Researcher: How does an antibody grip a surface that mixes greasy patches with polar groups and charges of both signs? The target is a winged helix-turn-helix domain-containing protein from an unclassified Psychrobacter.

Target: MTKQTQNQIIKEHLLTGQPITSWQAITEYRITRLAKCIHELRKAGMNIQSKTVKDNGKHFSRYWVNKADDEVNNYE

Starting Fv: VH: EVKLVESGGGLVQPGGSLRLSCATSGFTFSNYHMAWVRQPPGKALEWLAFILTPSLRNTTDYSASVKGRFTISRDNSQSILYLQMNTLRAEDSATYYCARFDVRSLSSGYWGQGTLVTVSA VL: QVLMTQTPLSLPVSLGDQASISCRSSQSLDEHFLSLFLEWYLQKPGQSPKLLIYKASNRFSGVPDRFSGSGSGTDFTLKISRVEAEDLGVYYCFQLLFLRGTFGGGTKLEIK

Modelled complex:
Amino acid sequence: MTKQTQNQIIKEHLLTGQPITSWQAITEYRITRLAKCIHELRKAGMNIQSKTVKDNGKHFSRYWVNKADDEVNNYE
Amino acid sequence: EVKLVESGGGLVQPGGSLRLSCATSGFTFSNYHMAWVRQPPGKALEWLAFILTPSLRNTTDYSASVKGRFTISRDNSQSILYLQMNTLRAEDSATYYCARFDVRSLSSGYWGQGTLVTVSA
Amino acid sequence: QVLMTQTPLSLPVSLGDQASISCRSSQSLDEHFLSLFLEWYLQKPGQSPKLLIYKASNRFSGVPDRFSGSGSGTDFTLKISRVEAEDLGVYYCFQLLFLRGTFGGGTKLEIK
């Protein structure tokens, strides 16, 4: 999977308003370097929030964007 | 006039298999997430499986109750959603609905009429 | 998995009454002040579910303004200000955090 394609998948996911974790990126999209995708998307202007969360003794990065309810753009 | 029409339900013995179809029209199928939801007679709705758009690689997820036995899939060229059900059990007896999820709100304003699956000896 | 607990299981009313239905999630649905992926559905006898409320408080197209949704975190409420005969049926809450959906157990709104 090319770097550009990986960034596009993560961008499209975040623009749904759903959060994403490093584990979810691996298991759902086979993207092993989520933090790199997030860095590049932030440089491209996306206001991506993040938090380290603990679940079952494991630590994960969680990422999301705040989405305006009336945004016209969609992920079609 | 968005339409979703389920088919393929029927009577089947335990351990058997069925494939449900959801024929869709009136919208660009590949732009929407799709789901299967079931309802046993007289009981609550149960979320079964979700499949994302091709732009998210048709990624799938399942409830624990059907994971490993059921497979959701989509034919984006024919605008048809499928549910392959294997190793059927009596508790799988239900009306099965397909539902279209709006990509922006992630809400399901459009459901089919349902197809009945009965699993009995 | 997020569990959704609805109360009451049955809500008998007279026409014209106000009705209130509660839904509680096993984990917060708005941890980051995002749009909530919490919805309310009505299923009338013999029919498919119909979407009433999405993102906790937004009425779906064609839904009368006597329906209102509220809540945040783990506690959500659907209110019907003046129950009409067409409002009778079973109400479900539904959540879709992390694209993993869960329905509540349902609340039957019926004439007492």

Modeller: It has to cover the nonpolar parts while finding partners for the polar ones. Every structure here is computed, so each effect on binding is a prediction, not a measurement. Numbering runs sequentially along each chain.

Researcher: What does light Glu31Tyr do in CDR-L1?

Modeller: The glutamate has no stable target contact. The candidate ranks lower than the starting design, our incumbent until something outranks it. No reliable bound arrangement emerges, leaving the cause unclear.

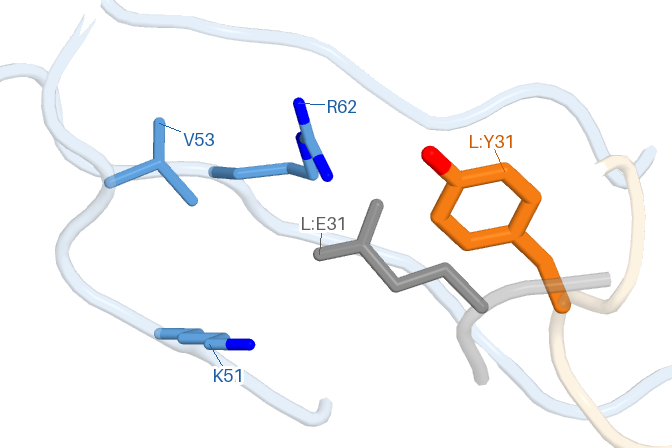
Light Glu31Tyr is overlaid on the earlier pose, old side chain gray and new orange, with target Lys51, Val53 and Arg62 in blue. Throughout, dashed lines are the polar contacts of just the one model drawn; the text goes by what most predictions agree on, which may be fewer bonds.

Researcher: And heavy Ser55Asp, in CDR-H2?

Modeller: The serine grazes target Ile9 and Glu12. Predicted affinity decreases sharply. The complex is uncertain, but a small neutral group may suit this spot better than an acid facing another acid.

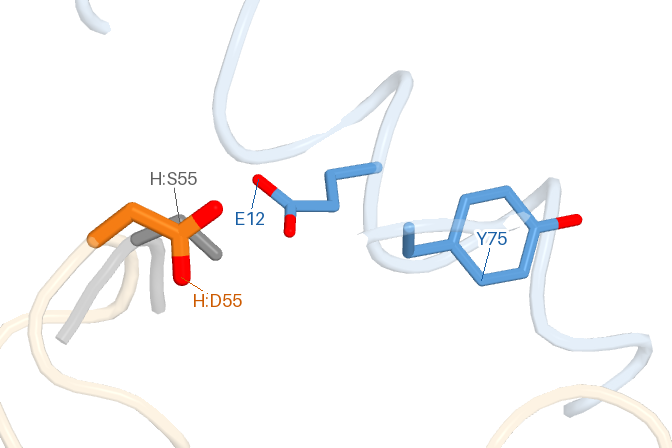
Heavy Ser55Asp is overlaid on the earlier pose with target Glu12 and Tyr75.

Researcher: What about light Glu31Arg?

Modeller: This reverses the charge of that unengaged glutamate, and it underperforms in silico. Its placement is unreliable. Since tyrosine also loses, an acid may be preferred near target Lys51 and Arg62.

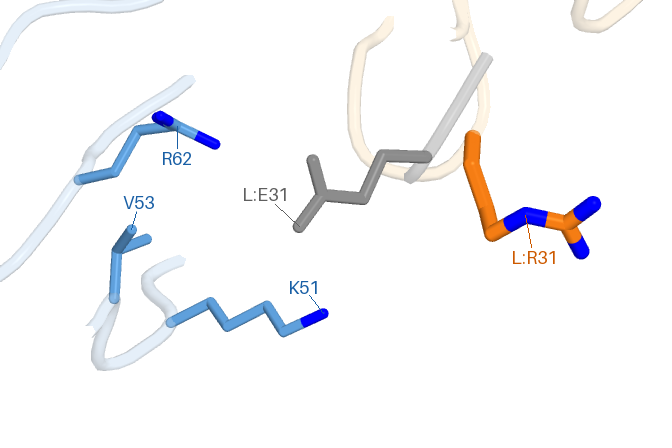
Light Glu31Arg appears with target Lys51, Val53 and Arg62.

Researcher: How does light Phe37Met fare?

Modeller: This CDR-L1 ring rests against target Gly17 and Gln18. The mutation is predicted to diminish binding. No dependable pose results, though a flat ring plausibly covers that loop better than a flexible chain.

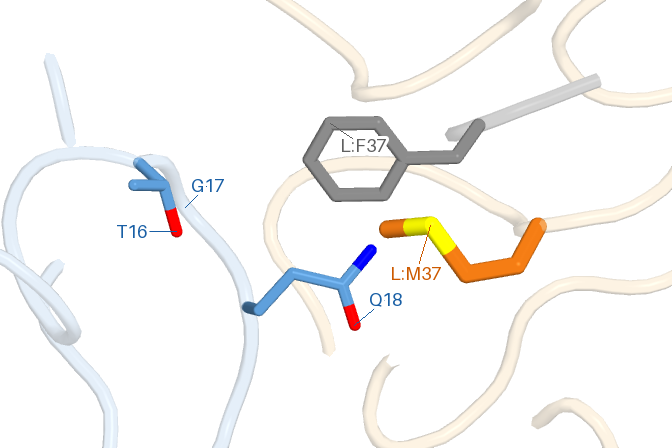
Light Phe37Met is shown with target Thr16, Gly17 and Gln18.

Researcher: And heavy Leu106Met, in CDR-H3?

Modeller: The leucine lies against target Thr16 and Gln18. Predicted affinity increases, making this the incumbent. Methionine only brushes those residues, but heavy Thr59 gains contact with target Tyr29, and light Leu99 with target His13. Perhaps the unbranched chain lets neighbouring loops settle closer.

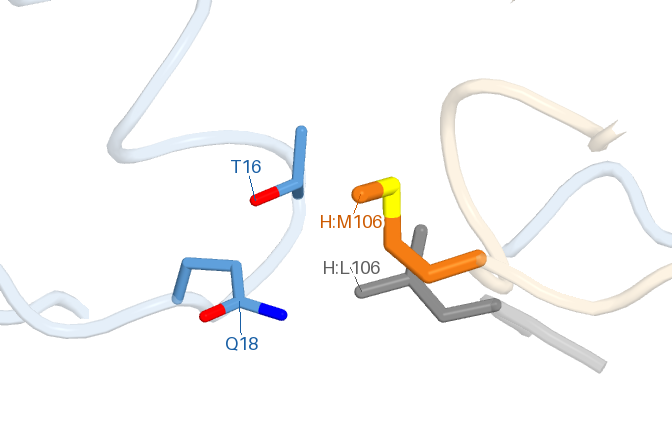
Heavy Leu106Met appears with target Thr16 and Gln18.

Researcher: What happens with light Ala56Val?

Modeller: This CDR-L2 alanine makes no consistent target contact. The candidate ranks far lower, with no trustworthy pose. Contacts don't explain this; the added bulk might distort the loop.

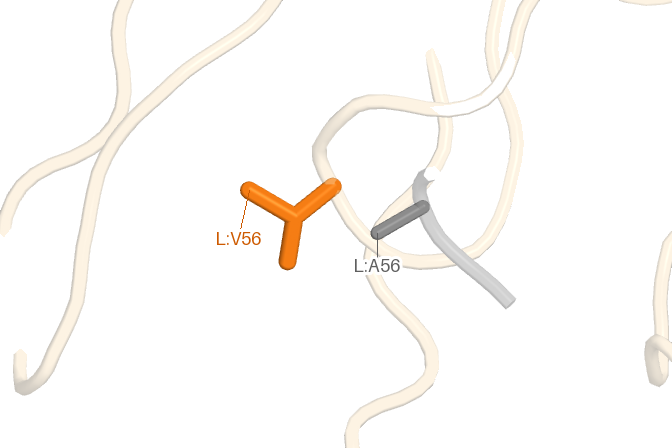
Light Ala56Val is shown with no target residue close enough to draw.

Researcher: What about heavy Leu56Trp?

Modeller: This CDR-H2 leucine nestles against target Ile9, Glu12 and Tyr29. Tryptophan is predicted to diminish binding greatly. Its position is unresolved, but the indole is probably too large for this space between helices.

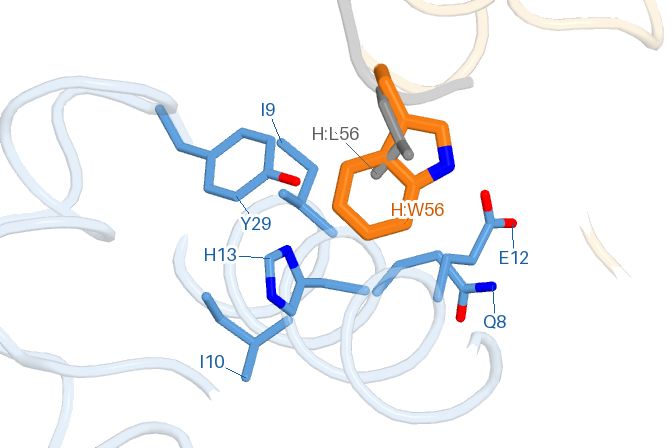
Heavy Leu56Trp is overlaid on the earlier pose with target Gln8, Ile9, Ile10, Glu12, His13 and Tyr29.

Researcher: And next door, heavy Arg57Gly?

Modeller: The arginine leans on target Ile9. The candidate underperforms badly in silico and lacks a convincing pose. Glycine removes the side chain's hydrocarbon stem and loosens the backbone; either could contribute.

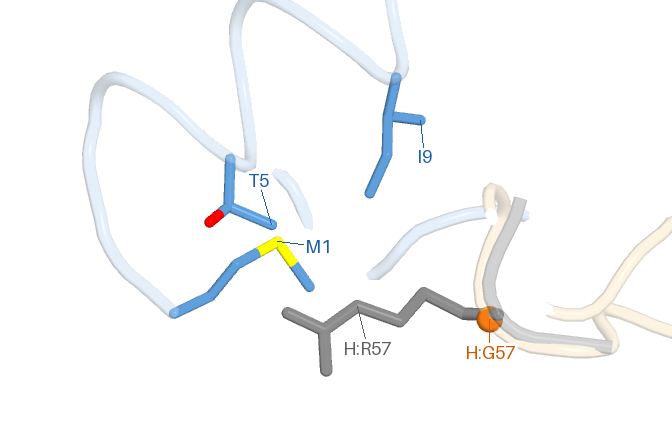
Heavy Arg57Gly is overlaid on the earlier pose with target Met1, Thr5 and Ile9.

Researcher: What does heavy Ser55Lys do?

Modeller: In the incumbent, the serine hydrogen-bonds to target Glu12. Predicted affinity decreases. Lysine touches that glutamate without forming a salt bridge, while heavy Leu52 loses target Tyr29 and light Leu99 loses target His13. With both charges disfavored, serine's compact hydroxyl seems the better fit.

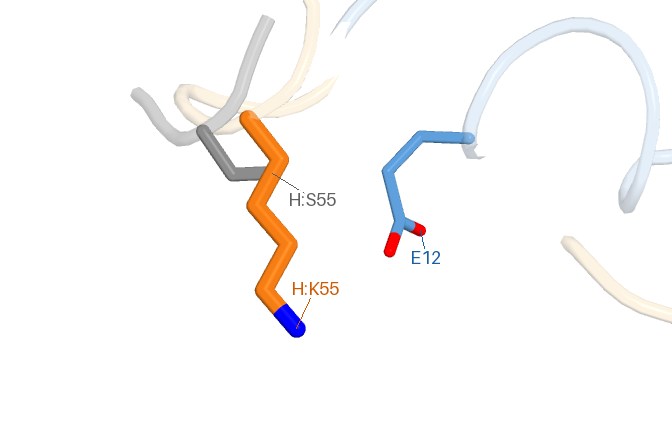
Heavy Ser55Lys appears with target Glu12.

Researcher: How about heavy Val103Ala, in CDR-H3?

Modeller: The valine just skims target Thr16. Alanine outperforms it in silico and joins heavy Met106 in the incumbent. Its own contact stays marginal, but heavy Arg104 now meets target Leu15. Meanwhile light Phe98 leaves target Arg62, and light Leu99 loses its backbone hydrogen bond to target Gln18. The smaller residue may let the loop reposition, though these mixed changes don't settle why it helps.

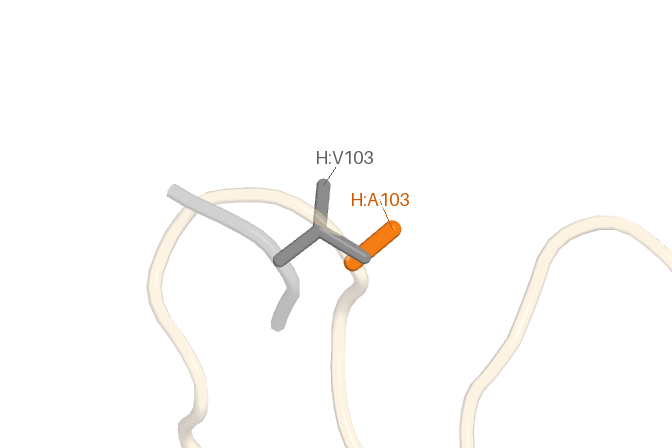
Heavy Val103Ala is shown with no target residue near enough to draw.

Researcher: And light Asp30Glu?

Modeller: This CDR-L1 aspartate forms a salt bridge with target Arg62. The candidate ranks lower. Glutamate pairs with target Lys51 instead, suggesting that reach and choice of partner matter even when charge is conserved.

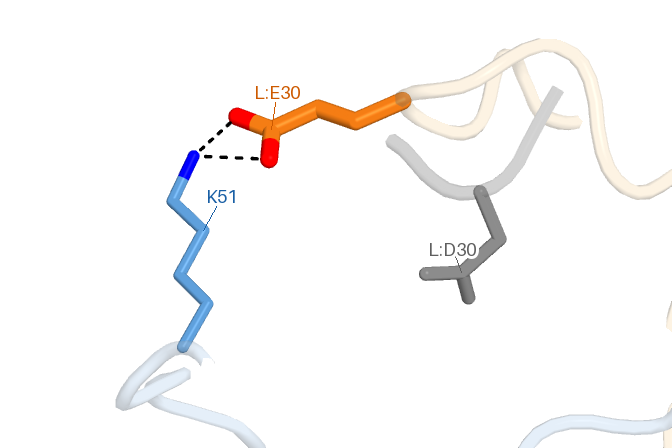
Light Asp30Glu appears with target Lys51, the old binder overlaid on the new pose.

Researcher: What comes of heavy Arg100Thr?

Modeller: This arginine, at the base of CDR-H3, has no persistent target contact. The mutation is predicted to diminish binding. Threonine has none either; light Leu99 regains its backbone bond to target Gln18, but heavy Ser55 loses its bond to target Glu12. The effect looks indirect, perhaps through loop support.

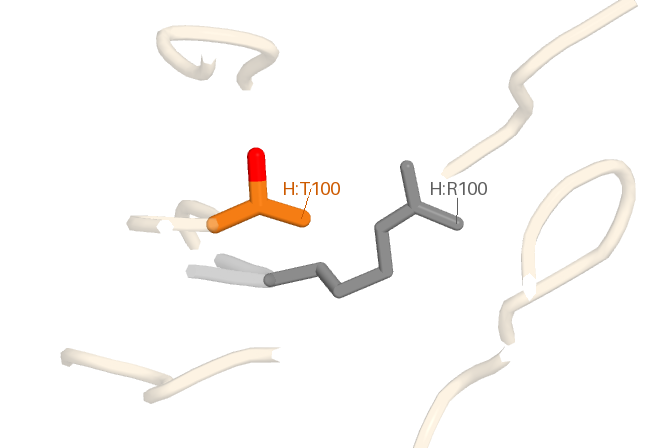
Heavy Arg100Thr is shown without target residues, none being close enough.

Researcher: What about light Phe33Tyr?

Modeller: This CDR-L1 ring sits against target Pro19, Arg62 and Trp64. Predicted affinity decreases steeply, and the complex cannot be placed reliably. The added hydroxyl may lack room or a hydrogen-bonding partner.

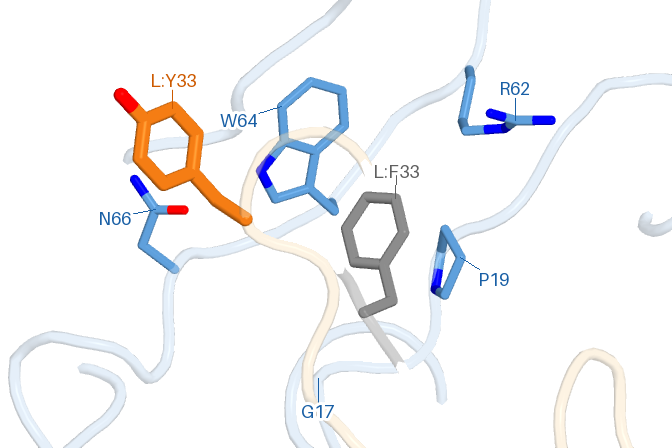
Light Phe33Tyr is overlaid on the earlier pose with target Gly17, Pro19, Arg62, Trp64 and Asn66.

Researcher: And light Leu29Asp, in the same loop?

Modeller: The leucine scarcely reaches target Arg62. The mutation is predicted to boost binding and is carried forward. Aspartate forms salt bridges with target Lys51 and Arg62, and light Glu31 also pairs with that lysine. Heavy Asp61 and Met106 gain packing against target Glu28 and Gln18, respectively. In exchange, light Asp30 loses its bridge to target Arg62, heavy Leu56 leaves target Tyr29, and light Leu97 leaves target Pro19. Better charge matching probably outweighs those losses.

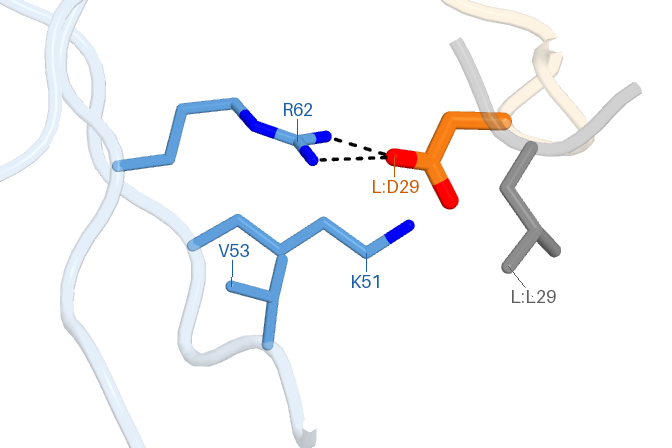
Light Leu29Asp appears with target Lys51, Val53 and Arg62.

Researcher: How does heavy Thr59Asn fare?

Modeller: This CDR-H2 threonine presses against target Glu28 and Tyr29. The candidate underperforms in silico. Asparagine keeps the tyrosine contact and hydrogen-bonds to the glutamate's backbone, which may not repay the lost packing and the cost of stripping water from an amide.

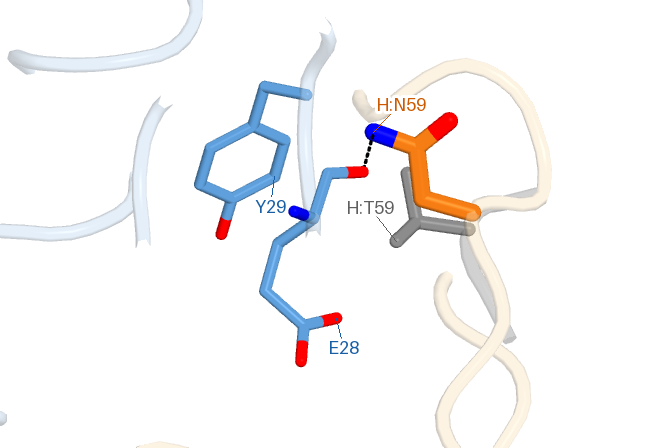
Heavy Thr59Asn is shown with target Glu28 and Tyr29.

Researcher: Which design is best overall?

Modeller: The one combining heavy Val103Ala/Leu106Met with light Leu29Asp. It ranks far higher than the start, and its interface is predicted with confidence.

Final Fv: VH: EVKLVESGGGLVQPGGSLRLSCATSGFTFSNYHMAWVRQPPGKALEWLAFILTPSLRNTTDYSASVKGRFTISRDNSQSILYLQMNTLRAEDSATYYCARFDARSMSSGYWGQGTLVTVSA VL: QVLMTQTPLSLPVSLGDQASISCRSSQSDDEHFLSLFLEWYLQKPGQSPKLLIYKASNRFSGVPDRFSGSGSGTDFTLKISRVEAEDLGVYYCFQLLFLRGTFGGGTKLEIK

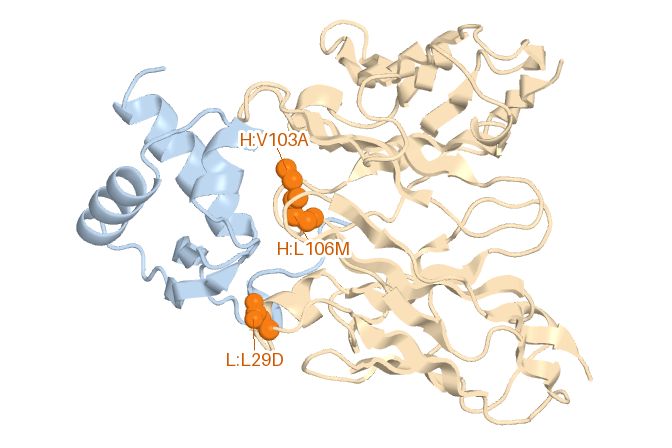
The final complex shows the target in pale blue and the binder in pale orange, with side chains changed from the start as orange spheres.

Researcher: So what does this target want from a binder?

Modeller: The predictions favor acids facing target Lys51 and Arg62: aspartate at light 29 and 30, and glutamate at light 31. They favor phenylalanine at light 33 and 37 over the target's Gly17 to Pro19 loop, where light Leu96, Phe98 and Leu99 also make backbone hydrogen bonds to target Gln18.

Against the target's helices, they favor a small hydroxyl at heavy 55, a moderate aliphatic chain at 56, arginine's long stem at 57 and threonine at 59. In CDR-H3, small alanine at 103 and flexible methionine at 106 are preferred.

They argue most strongly against extra bulk at heavy 56 or light 56, glycine at heavy 57, an acid at heavy 55 and a hydroxyl on light Phe33. Even residues without steady target contact, such as heavy Arg100, can matter to predicted affinity.